The target is the HPt domain-containing protein from Roseivivax.

Target sequence: MIDTKRISELRAELGSECFAEVAALFMADLESALGTIDPARADAVAQFHLVKGLALNLGFRDFAQLCSRIEAKDASAEDINALNRLYSTSKDALVPYLRSGDEGA

Starting minibinder sequence: MIKKKKKKSKEAIEEIEEIIKIIDKALKKIKNSPSLIALFKYLQKLQDRFKEALKKNDEKGMKKILKMFKFFYKQFKEELEEEEKKQ

Predicted complex (target, then binder):
């Protein structure tokens, strides 16, 4: 689902506060991109490439892999639905890592 | 203490500006990379936030922004390497 080892390493490197802010920035842009992505547009491949890049920065490994598979073929409305479901699952898996004060604060 | 902290802050803003110039030049060599463009926009937003924090003399905010800037620059370099392999 998500690269928990990478996420834990990034959280340790940045500290919980900075990591939470960085993650919020990426998620806001990823959600915006997902909301406007349209497989019928001429720039659809570029749109999937963008969301893949944002997902890799969040450690959303499975999401990024799905983006790569979609880039390799003609994208469909079902592909967008699959991306949105996988994003939701990936975001839910990330939520525990966004908490501050997990060291007895 | 003012002149010493402003000197360190000025050095930090000059480093940020230099990195932004390096990235801008690198992007001119890379065709159609929306992910690199998105990372560059984060770095530019952080530059603007750093300038604002400097005006407010917000030392804690400047340290946080530098840490995030270095993180996004690291991500940019990794993504740039991947894009160069494709092109």

All structures and binding changes described here are computational predictions, not experimental observations.

The first design makes the binder edits Y42L/M68R. Y42 lies against target L25, F26, D29 and L54 and hydrogen-bonds to D29, while M68 touches target C18, E21 and V22. The design scores below its parent, the starting binder, and cannot be placed reliably on the target. Losing the tyrosine hydroxyl or putting a charge beside V22 could each be responsible.

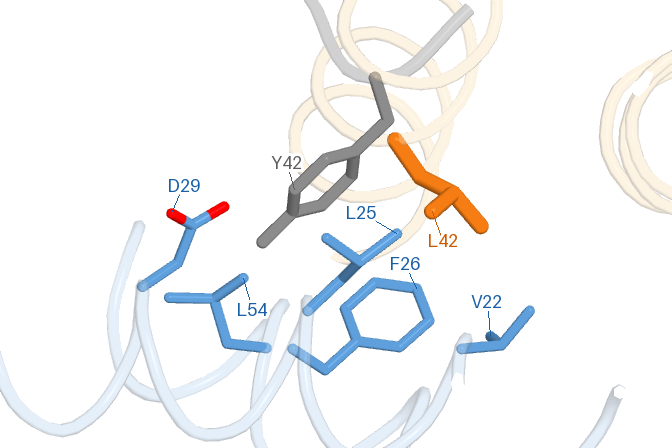
Y42L near target V22, L25, F26, D29 and L54, with the old side chain gray, the new one orange and target residues blue. These views use one predicted model apiece and draw its polar contacts as dashes; the discussion ignores those that don't recur across predictions.

K67G/K86P edits binder helix 3, where K67 touches target L14 and C18 and hydrogen-bonds to the L14 backbone, and K86 grazes target H49. The pair is predicted to be damaging. The binding geometry becomes uncertain, plausibly because glycine removes the K67 side chain and both new residues tend to destabilize helices.

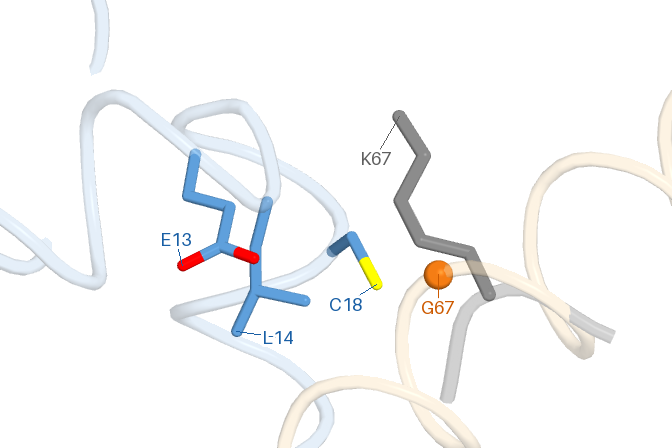
K67G with target E13, L14 and C18.

L39F enlarges a leucine in binder helix 2 that rests against target F26. The edit is predicted to be tolerated, and the parent stays. Phenylalanine keeps F26 and reaches target N57, but binder Y42 loses target L54, so gain and loss may cancel.

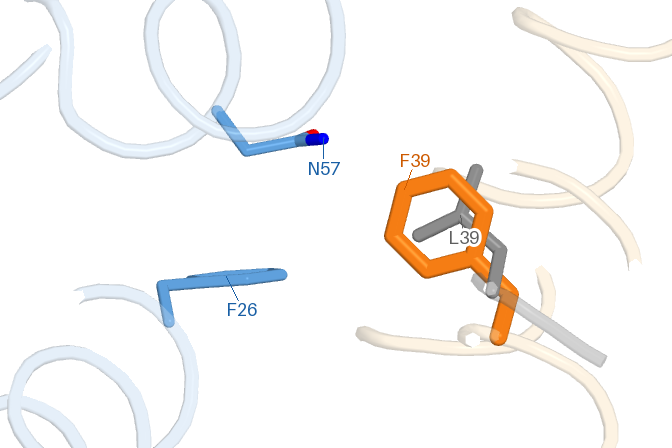
L39F beside target F26 and N57.

M68I replaces the helix 3 methionine that meets target C18, E21 and V22. It scores below the parent. Isoleucine loses E21 and the binder shifts, gaining contacts with target K52, G53 and L56 but giving up others, including the hydrogen bond from Y42 to target D29. A shorter, branched side chain probably fits here less well than flexible methionine.

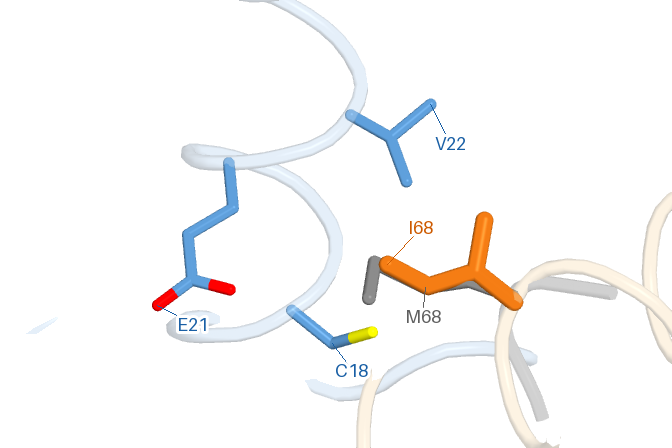
M68I with target C18, E21 and V22.

P34L/L39Y changes two helix 2 residues, which touch target L50 and F26 respectively. The design scores above the parent and replaces it. L34 spans target A46, Q47 and L50, while Y39 keeps F26 and hydrogen-bonds to target N57. Elsewhere, binder E79 gains a hydrogen bond to target H49, Q75 loses one to target R6, and Y42 leaves target L54. Broader nonpolar contact and a well-placed hydroxyl may both help, though their contributions cannot be separated.

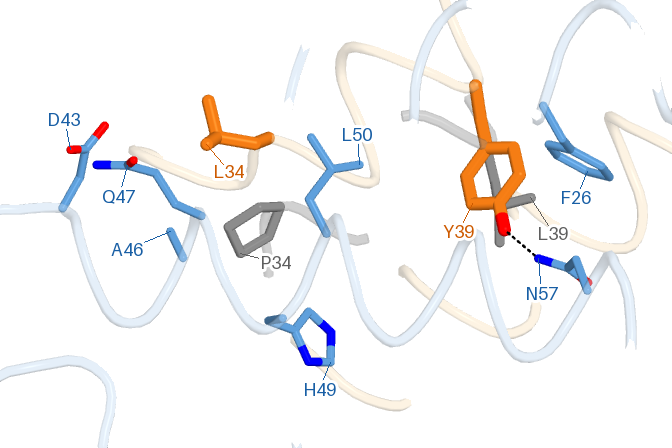
P34L/L39Y among target F26, D43, A46, Q47, H49, L50 and N57.

L46M alters a helix 2 residue with no consistent target contact. It is predicted to be advantageous and is carried forward. Methionine only brushes target L25, but neighboring binder K45 now settles against that leucine, so the benefit may be indirect.

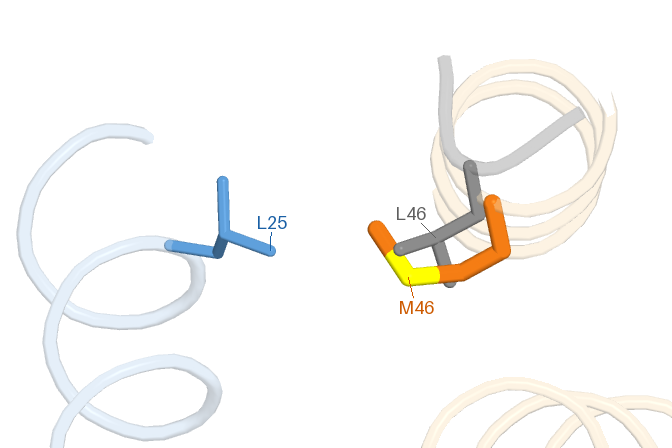
L46M near target L25.

In Y42H/R49M, the original tyrosine touches target F26 and hydrogen-bonds to D29, and the arginine, also in helix 2, forms a salt bridge with target E21. This design scores far below the parent. H42 retains the hydrogen bond but trades F26 for target L25, and M49 makes no lasting contact. The lost aromatic contact and the lost charge pair are both plausible causes.

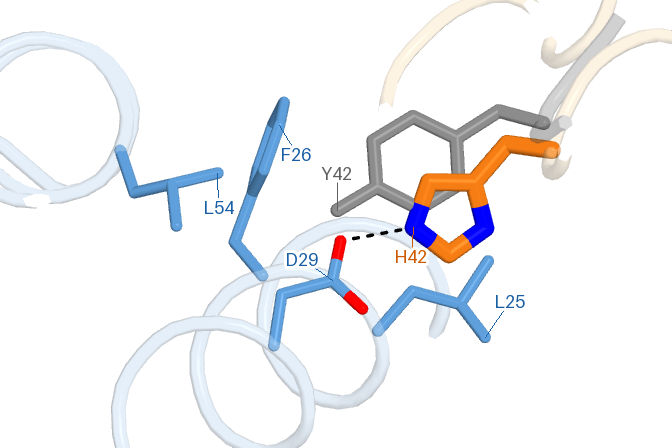
Y42H with target L25, F26, D29 and L54.

Y42V/F71A changes the same tyrosine along with helix 3 residue F71, which nestles among target L10, L14, V22 and F26. The edits are predicted to be severely damaging. No dependable arrangement of the complex emerges, probably because two small side chains cannot cover the hydrophobic surface that the rings did.

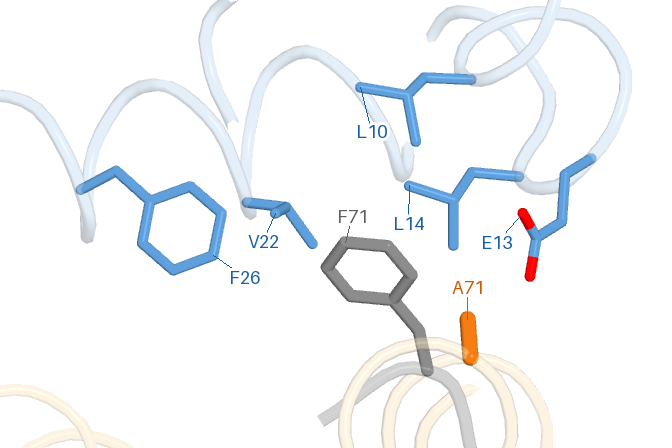
F71A laid onto the parent's pose, with target L10, E13, L14, V22 and F26.

N32L/E82G involves loop residue N32, which skims target A46, and helix 3 residue E82, which skims target H49. The result scores below the parent. Neither replacement holds a target contact. Such faint contacts explain little, although glycine may weaken the helix.

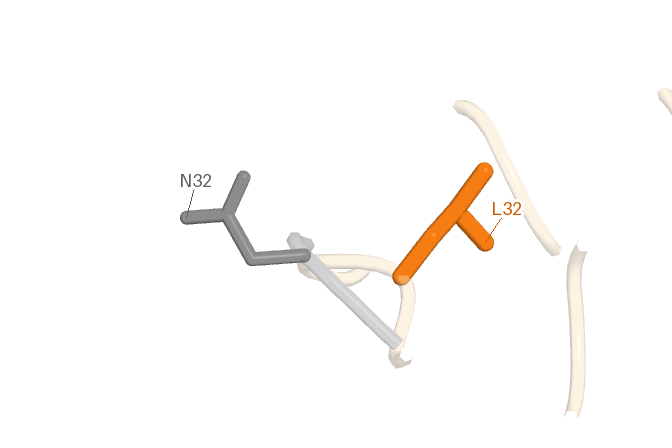
N32L, with the parent laid onto the new pose and no target residue close enough to draw.

F72N/E83Q edits helix 3, where F72 sits against target V22, L25 and F26 and E83 just reaches target H49. The predicted damage is large. N72 hydrogen-bonds to target N57 instead, and the binder shifts, moving L34 from its three partners to target V45 and H49. A small polar amide likely cannot replace a ring on this nonpolar patch, though E83Q may contribute.

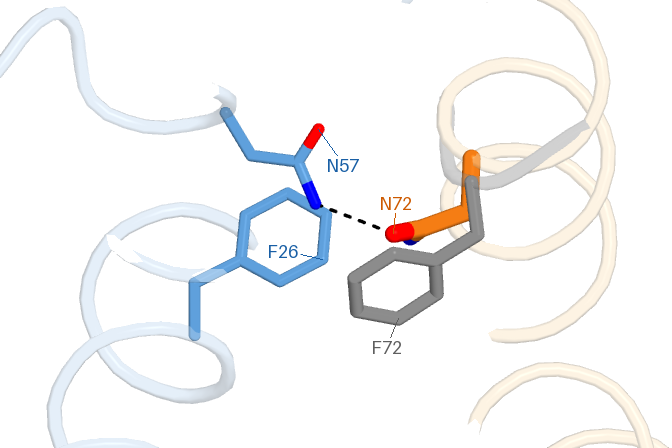
F72N with target F26 and N57, the parent laid onto the new pose.

A38F/K45L changes helix 2 at A38, in marginal contact with target D29 and L50, and at K45, which leans on target L25. It scores below the parent. F38 engages both partners more fully and L45 keeps L25, yet binder L34 loses target Q47 and E79 loses its hydrogen bond to target H49. The added bulk may disturb nearby interactions.

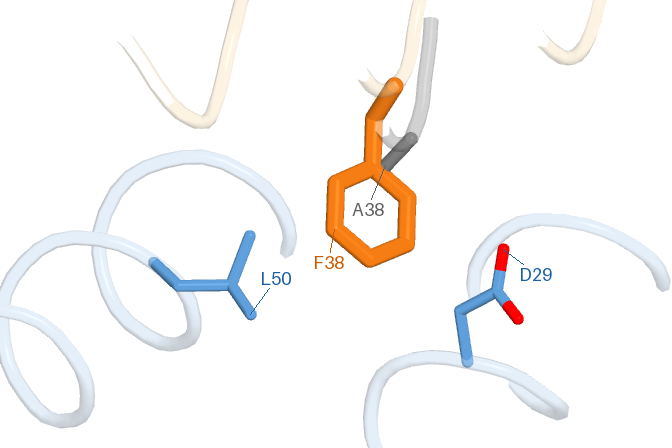
A38F beside target D29 and L50.

K45I changes only the lysine that lies against target L25. The design scores level with the parent and is not kept. Isoleucine makes just a glancing contact with L25, suggesting that neither the charge nor close packing at this position is essential.

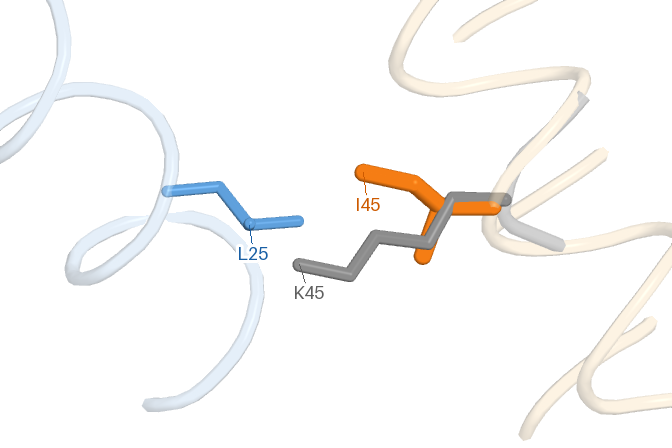
K45I near target L25.

Y42E/R49Y replaces the tyrosine at target F26 and D29 and the arginine paired with target E21. It scores far below the parent, with no trustworthy placement on the target. Glutamate would bring negative charge close to D29, and tyrosine cannot form the salt bridge, so both edits probably suit this acidic surface poorly.

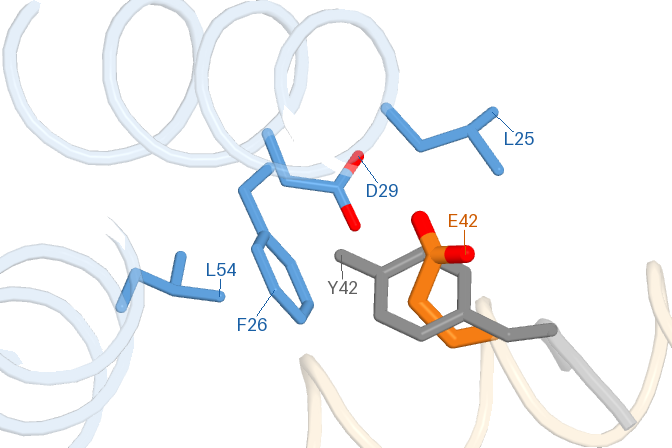
Y42E laid onto the parent's pose, with target L25, F26, D29 and L54.

K41S exchanges a helix 2 lysine that forms a salt bridge with target D29. The edit is predicted to be tolerated, leaving the parent in place. Serine has no persistent target contact, so this bridge seems to add little, as is common for charge pairs exposed to water.

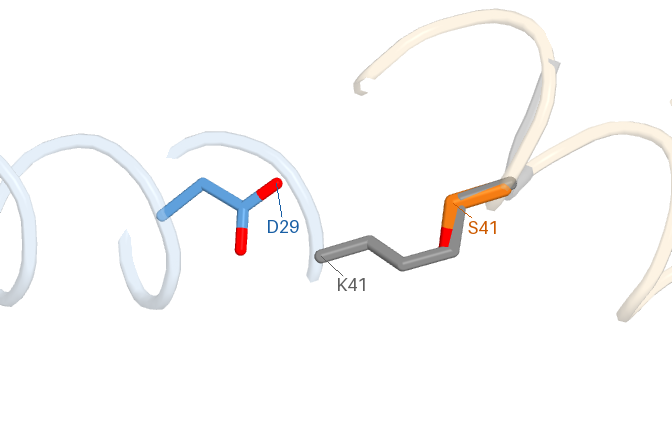
K41S near target D29.

I13L/S35T combines an edit in helix 1, where I13 has no regular target contact, with one in helix 2, where S35 lightly touches target H49 and L50. The design scores above the parent and becomes the new one. The contacts are essentially unchanged and do not explain the gain. A subtle effect on the binder's own fold is possible.

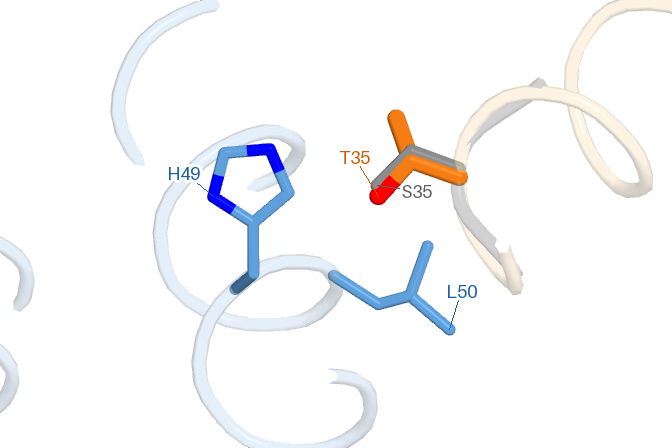
S35T with target H49 and L50.

L34Q substitutes the helix 2 leucine that covers target A46, Q47 and L50. It is predicted to be strongly damaging. Glutamine only grazes target V45 and H49, and the binder shifts. T35 gains a hydrogen bond to target H49 and Y42 reaches target L50, but Y39 loses target F26 and N57, and K45 loses target L25. This single edit suggests that nonpolar contact at position 34 helps hold the helix in register.

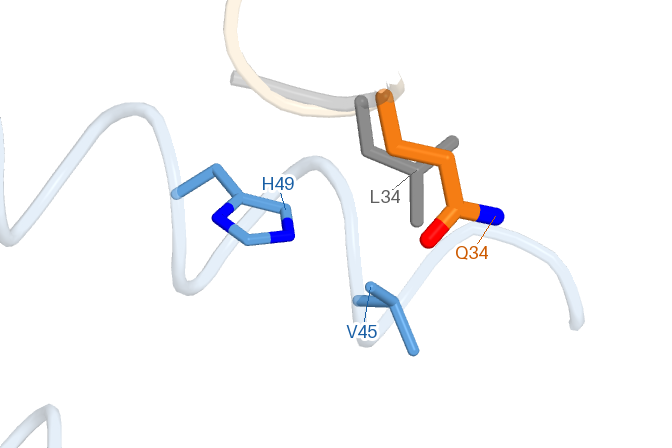
L34Q with target V45 and H49, the parent laid onto the new pose.

Y42H/K60H changes the tyrosine at target F26 and D29 together with a helix 3 lysine that lacks a stable target contact. The design scores far below the parent. H42 again keeps the D29 hydrogen bond while exchanging F26 for target L25, and H60 brushes target E17. Binder K64 gains a salt bridge to target E21, but K45 and E79 lose their packing against target L25 and H49. Both Y42H designs fare badly, which points to the tyrosine's importance, although it is never edited alone.

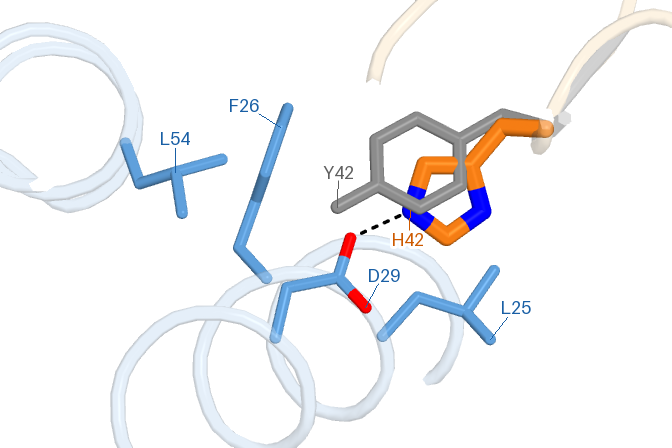
Y42H beside target L25, F26, D29 and L54.

The best design carries I13L/P34L/S35T/L39Y/L46M. It scores far above the starting binder, and its interface is predicted with confidence.

Final sequence: MIKKKKKKSKEALEEIEEIIKIIDKALKKIKNSLTLIAYFKYLQKMQDRFKEALKKNDEKGMKKILKMFKFFYKQFKEELEEEEKKQ

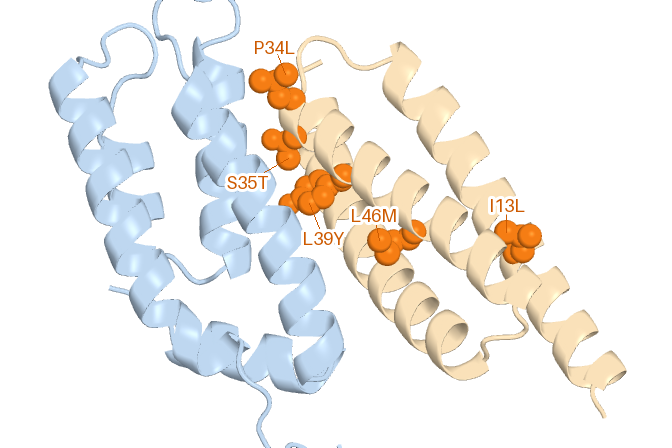
The final complex, with the target pale blue, the binder pale orange and side chains that differ from the start as orange spheres.

The predictions favor a binder that covers the target's hydrophobic patch of L10, L14, V22, L25 and F26 with large side chains: phenylalanines at binder positions 71 and 72, flexible methionine at 68, and tyrosines at 39 and 42, which also hydrogen-bond to target N57 and D29 respectively. They also favor leucine at 34 against target A46, Q47 and L50, and methionine at 46 near target L25. Around this core, binder R49 and K64 pair with target E21 and E17, K67 hydrogen-bonds to the target L14 backbone, and E79 to target H49, though none of these is tested alone. Binder positions 41 and 45 appear more forgiving.

The predictions disfavor a polar residue such as glutamine at 34 and branched isoleucine at 68. Judging from paired edits, they also disfavor small or polar replacements for the rings at 42, 71 and 72, removal of the charge at 49, extra bulk at 38, and glycine or proline within helix 3.